A nanobody against A-type ATP synthase subunit F

The target is subunit F of the archaeal A-type ATP synthase, part of the enzyme's central stalk. The site considered here spans its N-terminal segment, several strands, and the adjoining loops and helices.

Target sequence: MAKEQVGNIAVVGERALVLGFRLIGVENSFMAEGKKGVEKLLELYKSKKYSLIMASENIKSDMDRKMLDTIETSTNPLVVFIPLPGGKEEESVSELAKRILGVDISG

Starting nanobody (VHH): EVQLVESGGGVVQPGGSLRLSCAASGFSVGNAIVYWYRQAAGIERELIARIVHFDSTFYVDSVKGRFTISRDNSENTMYLQMNSLRAEDTGLYYCAKQDFRRINFLGQIWGQGTLVTVSS

Predicted starting complex, target first:
Amino acid sequence: MAKEQVGNIAVVGERALVLGFRLIGVENSFMAEGKKGVEKLLELYKSKKYSLIMASENIKSDMDRKMLDTIETSTNPLVVFIPLPGGKEEESVSELAKRILGVDISG
Amino acid sequence: EVQLVESGGGVVQPGGSLRLSCAASGFSVGNAIVYWYRQAAGIERELIARIVHFDSTFYVDSVKGRFTISRDNSENTMYLQMNSLRAEDTGLYYCAKQDFRRINFLGQIWGQGTLVTVSS
Repeated sequence: MAKEQVGNIAVVGERALVLGFRLIGVENSFMAEGKKGVEKLLELYKSKKYSLIMASENIKSDMDRKMLDTIETSTNPLVVFIPLPGGKEEESVSELAKRILGVDISG
Repeated sequence: EVQLVESGGGVVQPGGSLRLSCAASGFSVGNAIVYWYRQAAGIERELIARIVHFDSTFYVDSVKGRFTISRDNSENTMYLQMNSLRAEDTGLYYCAKQDFRRINFLGQIWGQGTLVTVSS
């Protein structure tokens, strides 16, 4: 995989989200939830290393309103909150990730 | 291969409405992260709306409540319904698809743009 070329993408969220994206090759995927999820998201946002950050929608509920407004309106980096289907396993999340990223990694 | 073609722009009075279309080919709009941006003269393109899986949407505050992003999977077309238009909504409107295949990080595939002019 061209990791560094595609790798300006970061993912942050619960275990299923992260492992699902890692299965399809997104290596900058970080497990963090709750307040730790907010801290990690802000770290990634401020780092200027990434053009796109995909974050679990569950992190949204732990962010203060001003912070959320700043992040949701950003265009560099783009921040997209991904709703995770309830009860989904990491394999199902990897299928969602393939569709989101437009990647077909299975034959 | 992957292409986006915007249409529906035009001249409209303040308070009026327009519906922009973004016809897609080479991918399914239902499986993609799709955006609307706008660009007024002399400024950078700004994100105005986004739709992702499960019809999760985002709007910037300046258009929230006035603009609605949607899609029709049977026509493979995304829409932006714009109501209560204001002079500051004037600009070139682009749809875009998130593309992860490009060597450049975070490539987006853009349409050509459709011009919206809000004036008396």

All structures and binding outcomes here are computed predictions, not measurements. Residues are numbered sequentially along each chain, not by an antibody scheme. Each step alters the current lead, the best design so far, and a change is carried forward only where stated. The first lead is the starting design, which cannot be placed on the target with confidence.

Step 1. I103K puts a positive charge in the binder's CDR3, replacing an isoleucine with no assignable contacts. When introduced into this binder, it has no appreciable effect on predicted binding. The pose remains uncertain, so little can be inferred about this position.

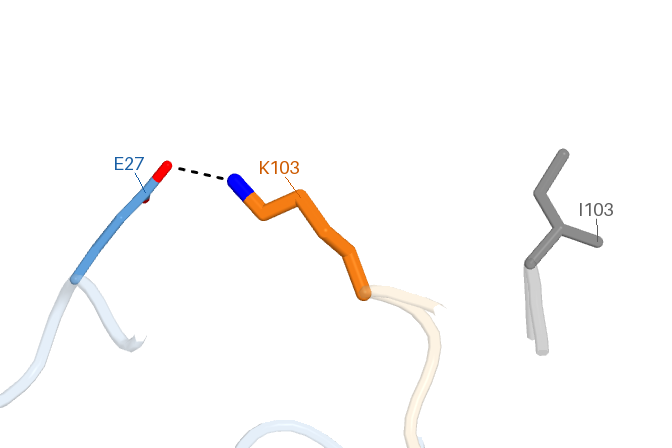
I103K near target E27, with the old binder laid onto the new pose; in the close-ups the old side chain is gray, the new one orange and target residues blue. Dashes in these pictures mark polar contacts in a single prediction; the text counts only contacts that most of the models share.

Step 2. F58K exchanges a CDR2 aromatic ring, whose partners are likewise undefined, for lysine. Under this variant, interaction with the target is predicted to be disfavoured. Neither design docks reliably, so contacts cannot explain the loss.

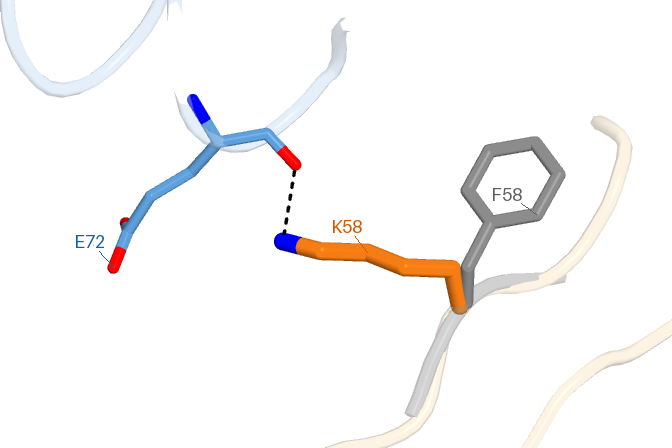
F58K near target E72, with the old binder laid onto the new pose.

Step 3. R50W replaces a CDR2 arginine, also without established contacts, with bulky tryptophan. Once it is introduced, the nanobody is expected to become a weaker binder. There is still no dependable pose to show whether lost charge or added bulk is responsible.

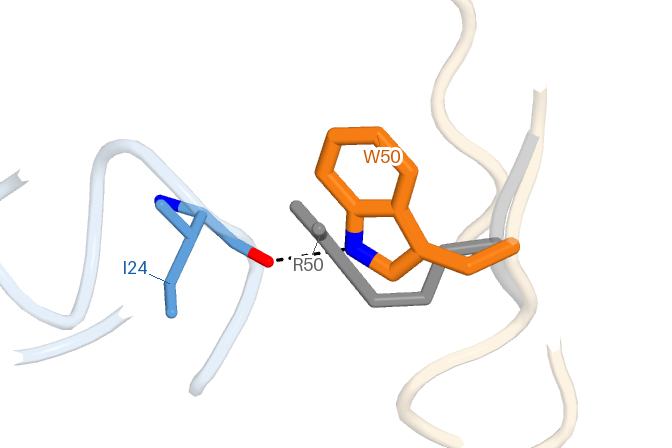
R50W near target I24, with the old binder laid onto the new pose.

Step 4. N31Y places tyrosine in CDR1, where asparagine has no identifiable partner. Against the current lead, it is predicted to make a better binder. The complex now has a defined pose, with binder Y31 resting against target R99. The ring probably offers the long arginine side chain a broader surface than asparagine can. N31Y is carried forward.

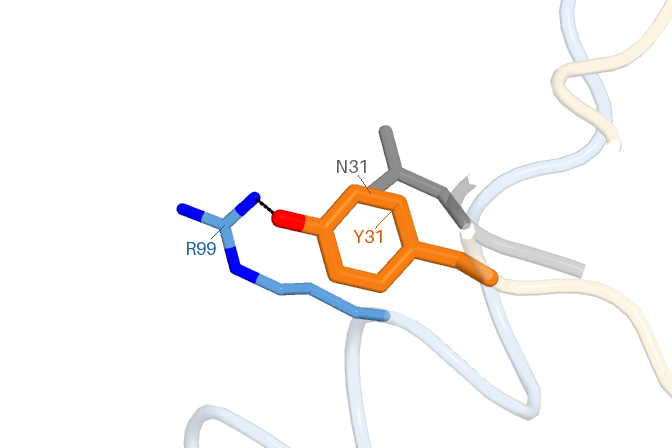
N31Y beside target R99.

Step 5. T57I makes a CDR2 position more hydrophobic; the threonine has no consistent contact with the target. In this binder, the change is predicted to impair binding. The pose becomes uncertain. No lost contact accounts for this, though the hydroxyl may help shape the loop.

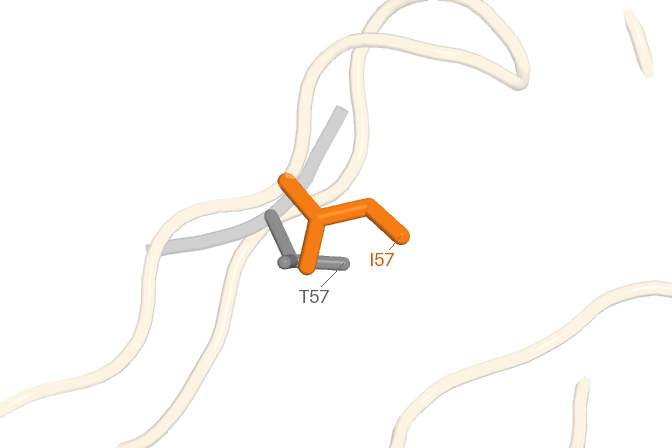
T57I, with no target residue close enough to be drawn.

Step 6. F58R substitutes arginine for the CDR2 ring, which in the current lead lies against target E72 and T73. Under this variant, the modelled interaction is strongly disfavoured, and no reliable placement survives. Together with the lysine result, this suggests that flat ring packing matters more here than a positive charge near the glutamate.

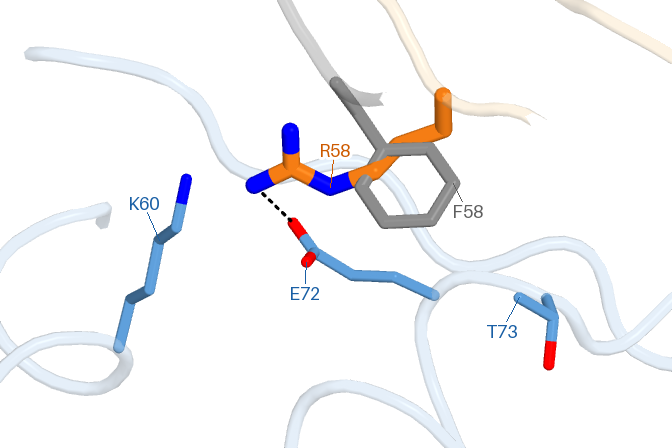
F58R with target K60, E72 and T73.

Step 7. I33L moves the branch point of a CDR1 side chain that contacts target V80 and I100. With it, the nanobody is predicted to become a much weaker binder and loses its defined pose. Since both residues are hydrophobic and equal in size, the likely issue is shape, either at the contact or within the binder.

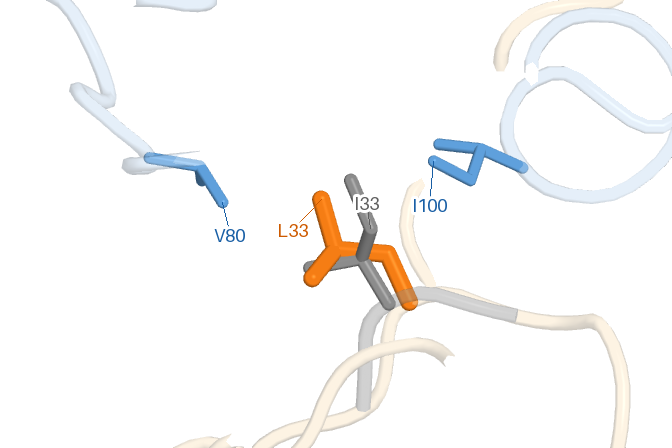
I33L with target V80 and I100.

Step 8. V52P introduces proline into CDR2, where valine only grazes target V80, F81 and P83. Against the current lead, it is predicted to leave a far poorer binder. The variant cannot be placed reliably. Proline restricts the backbone and removes its amide hydrogen, so a distorted loop seems a likelier cause than the loss of such light contacts.

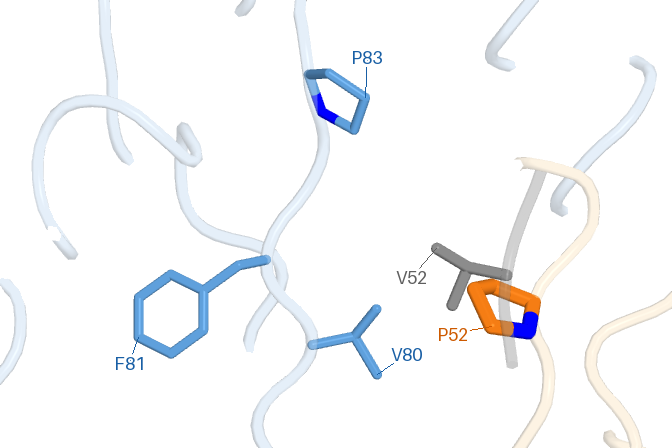
V52P with target V80, F81 and P83.

Step 9. R101Q removes the charge from a CDR3 residue that brushes target E4 and Q5. Introduced into this binder, it impairs computed binding and leaves the pose unresolved. A loose attraction to target E4 may be lost, but the contact is too slight for a firm explanation.

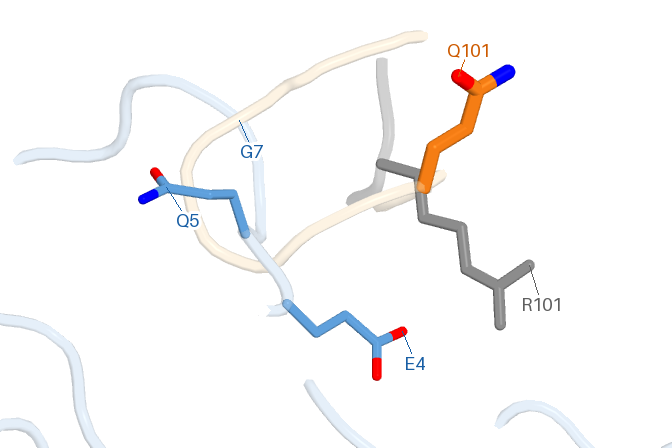
R101Q near target E4, Q5 and G7, with the variant laid onto the earlier design's pose.

Step 10. F105L replaces a CDR3 phenylalanine that sits against target T75. Under this variant, interaction is expected to be disfavoured. The leucine makes only glancing contact with target V6 and G7, suggesting that the smaller side chain fails to replace the ring's packing.

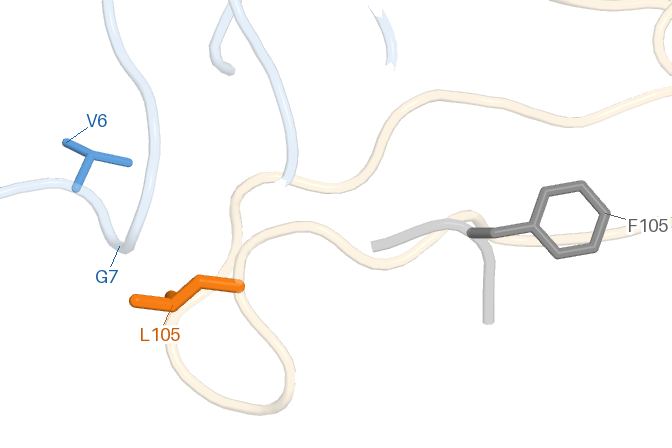
F105L near target V6 and G7, with the old binder laid onto the new pose.

Step 11. Y31Q trades the CDR1 tyrosine on target R99 for glutamine. Once it is introduced, the nanobody is modelled as a much weaker binder, without a settled pose. Both amide side chains tried here fall short of tyrosine, which suggests that hydrogen-bonding ability alone cannot stand in for the ring.

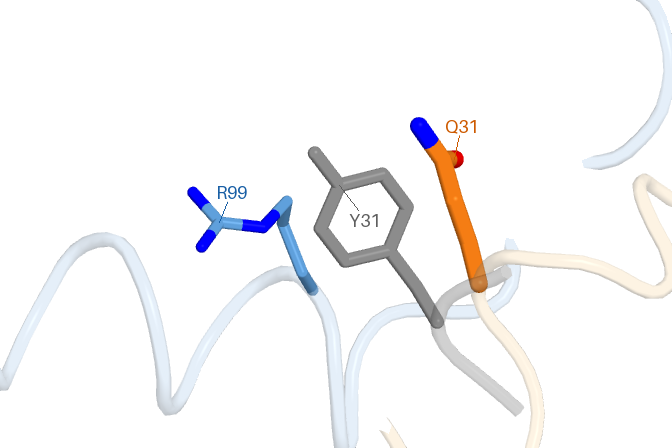
Y31Q beside target R99.

Step 12. Y35F removes the hydroxyl from a CDR1 tyrosine that contacts target L78. Relative to the current lead, the prediction is a poorer binder, and its placement is uncertain. Phenylalanine should be able to pack against leucine too, so that contact does not explain the apparent need for the hydroxyl.

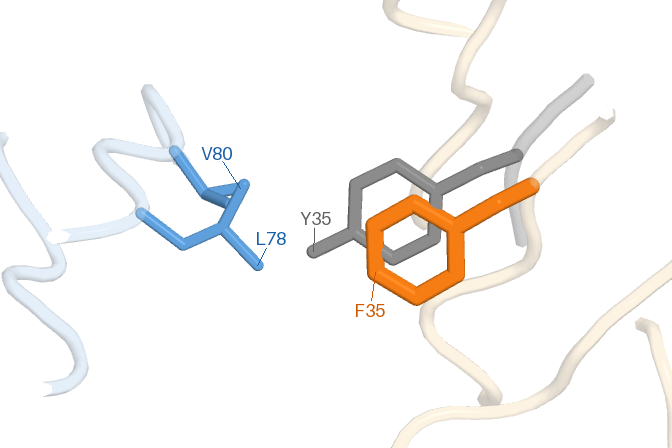
Y35F with target L78 and V80.

Step 13. I33E puts an acid in place of the CDR1 isoleucine that meets target V80 and I100. In this binder, it is predicted to impair binding, and no clear pose remains. A carboxylate is probably a poor match for this nonpolar patch. Leucine fares worse still, however, so hydrophobicity alone does not account for the preference for isoleucine.

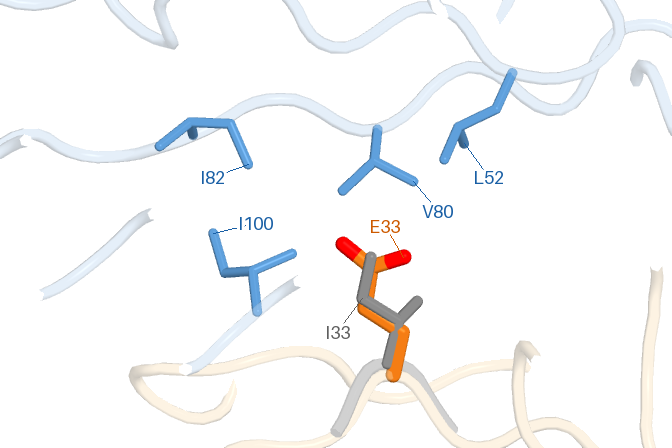
I33E with target L52, V80, I82 and I100.

Step 14. K97L replaces a lysine at the base of CDR3 that has no persistent target contact. Under this variant, the computed interaction is disfavoured and the docking becomes unreliable. The interface offers no explanation; the lysine may instead support the loop's conformation.

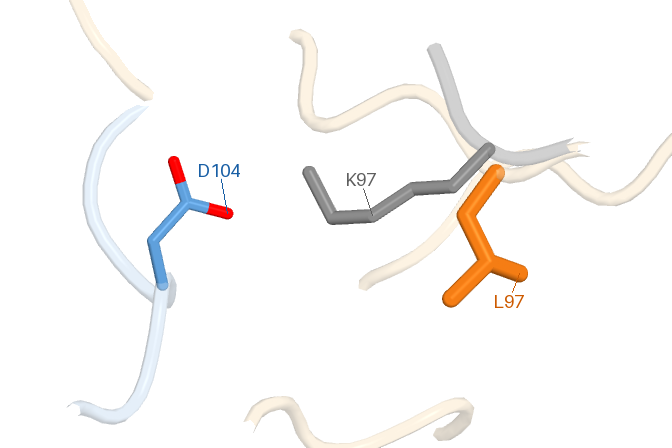
K97L near target D104, with the variant laid onto the earlier design's pose.

Step 15. F54Y adds a hydroxyl to the CDR2 ring lying against target P83 and P85. With this change, the nanobody is predicted to become a tighter binder. Tyrosine keeps both proline contacts, reaches target E89 and hydrogen-bonds to target E91. Elsewhere, binder V52 settles against target P83, binder N104 meets target V6, and binder F105 forms a backbone hydrogen bond with target G7, while binder F100 loses contact with target I100. The gain plausibly comes from adding a polar bond while preserving ring packing. F54Y is carried forward.

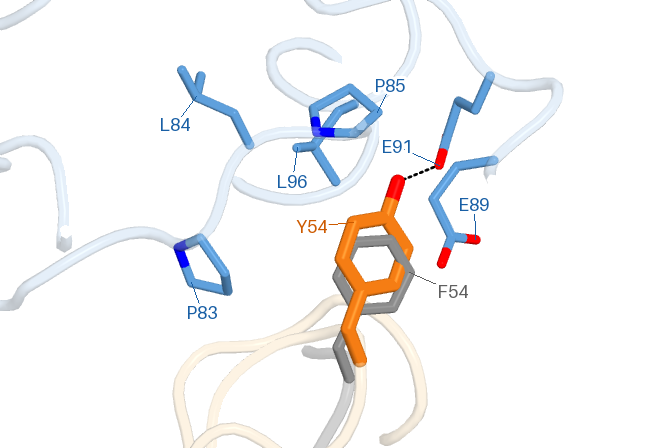
F54Y with target P83, L84, P85, E89, E91 and L96.

Step 16. R102G removes a CDR3 side chain that only skims target L101 and V103. Against the current lead, it is predicted to make a far better binder. Glycine has the same faint contacts, so these do not explain the gain. It may permit a more favourable turn, or spare the loop a bulky charge beside nonpolar residues. R102G is carried forward.

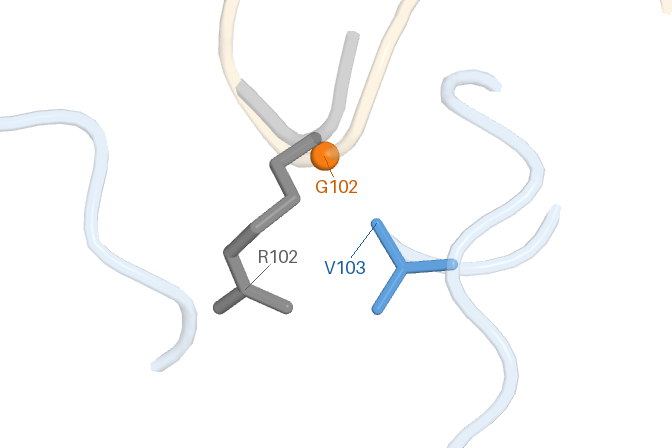
R102G beside target V103.

Step 17. F58K is tried in the current lead, where the CDR2 ring rests on target E72 and T73. Introduced here, it severely impairs predicted binding. The lysine forms salt bridges with target D69 and E72 but gives up T73, and binder Y31 loses its hydrogen bond to target E91 and its packing against target E91 and L96. The new ion pairs apparently cannot make up for the missing ring and the disturbance across the interface.

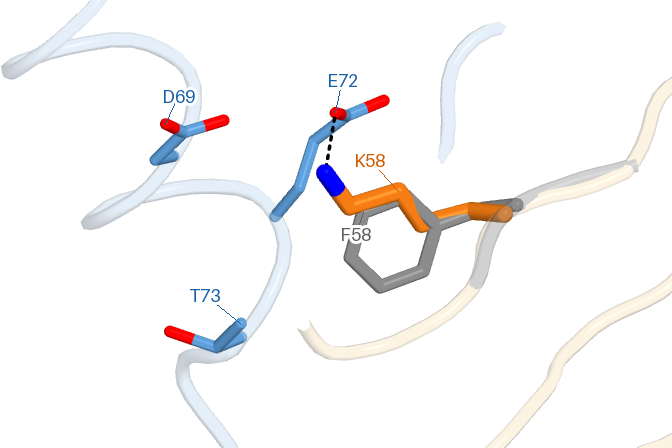
F58K with target D69, E72 and T73.

Step 18. Q98L and R101S change CDR3 together; the glutamine contacts target L52, while the arginine now has no stable partner. Under this variant, interaction is predicted to be favoured. Binder L98 keeps the contact with target L52, and target K3 gains a hydrogen bond to binder S101 and a salt bridge to binder D99. Binder L47 shifts from target T73 to T75, and binder Y54 adds packing against target E91. Binder I33 and Y37 lose their contacts with target I100 and T75, respectively. A better hydrophobic match and the new polar bonds could both help, but neither change is tested alone. Both are carried forward.

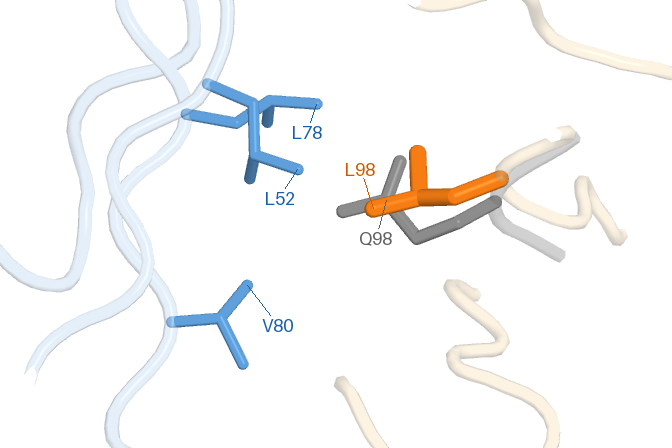
Q98L with target L52, L78 and V80.

Step 19. H53L in CDR2 is combined with L106H in CDR3. Binder H53 contacts target I82, P83, L96 and I100 and hydrogen-bonds to the P83 backbone. Binder L106 lies against target V6, I9, S51 and L52 and pairs its backbone with target V6 and G7. Once both changes are introduced, the nanobody is expected to become a weaker binder. Binder L53 loses the hydrogen bond and the target I82 contact, and binder H106 retains only packing against target V6. Binder Y31 also parts from target E91, and binder L47 from target T75, although binder R50 gains a hydrogen bond to the target E72 backbone and binder I103 meets target V26 and L101. Either removing a polar anchor or putting a polar ring in a largely hydrophobic patch could explain the loss.

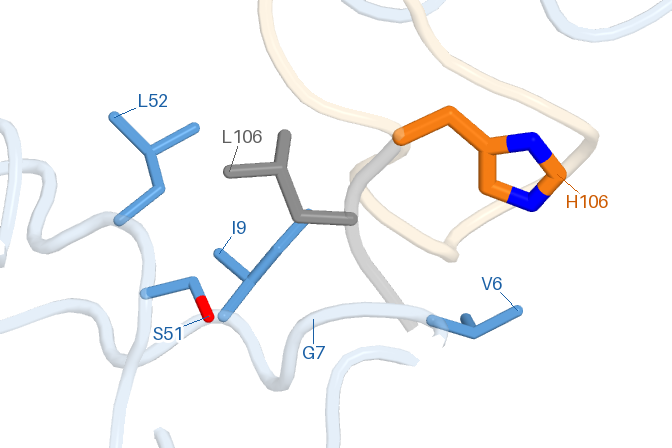
L106H with target V6, G7, I9, S51 and L52.

The best design overall is the lead from step 18, carrying N31Y, F54Y, Q98L, R101S and R102G. Its predicted binding is far better than that of the start, and its interface is modelled with confidence.

Final sequence: EVQLVESGGGVVQPGGSLRLSCAASGFSVGYAIVYWYRQAAGIERELIARIVHYDSTFYVDSVKGRFTISRDNSENTMYLQMNSLRAEDTGLYYCAKLDFSGINFLGQIWGQGTLVTVSS

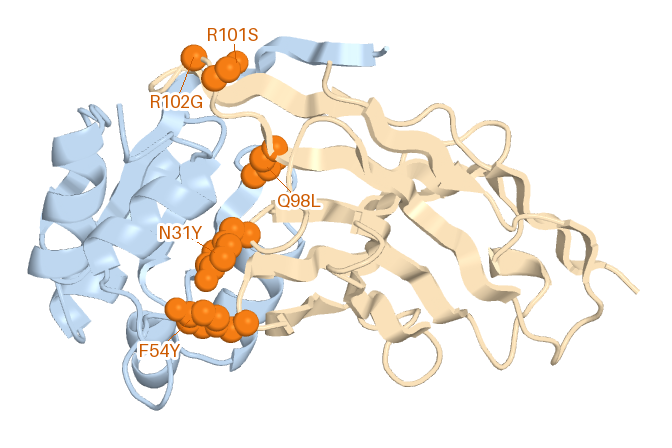
The whole final complex, with the target pale blue, the binder pale orange and side chains that differ from the start shown as orange spheres.

In CDR1 and CDR2, the predictions favour aromatic and closely fitted hydrophobic side chains. Tyrosine suits binder position 31, against target L96 and R99, and position 54, against target P83 and P85; both also hydrogen-bond to target E91. Phenylalanine is preferred at 58 against target E72 and T73, isoleucine at 33 against target V80, and tyrosine at 35 against target L78. Binder R50, which forms a salt bridge with target E72, and binder H53, which bonds to the target P83 backbone, appear worth keeping.

CDR3 and the following framework are modelled as pairing with the target's N-terminal backbone through binder N104, L106, Q108 and W110. Binder L98, F100 and L106 cover the hydrophobic surface around target L52, while binder D99 and S101 engage target K3. Glycine is strongly favoured over arginine at binder position 102. The preferences for binder H53, L98, S101 and L106 rest on paired changes and are less certain.

The predictions argue against a positive charge at binder position 58 despite the nearby acids, amides at 31, leucine or glutamate at 33, and proline at 52. They also favour retaining binder T57, K97 and F105 over the replacements tried: against this target, neither a lack of direct contact nor a conservative substitution makes a change safe.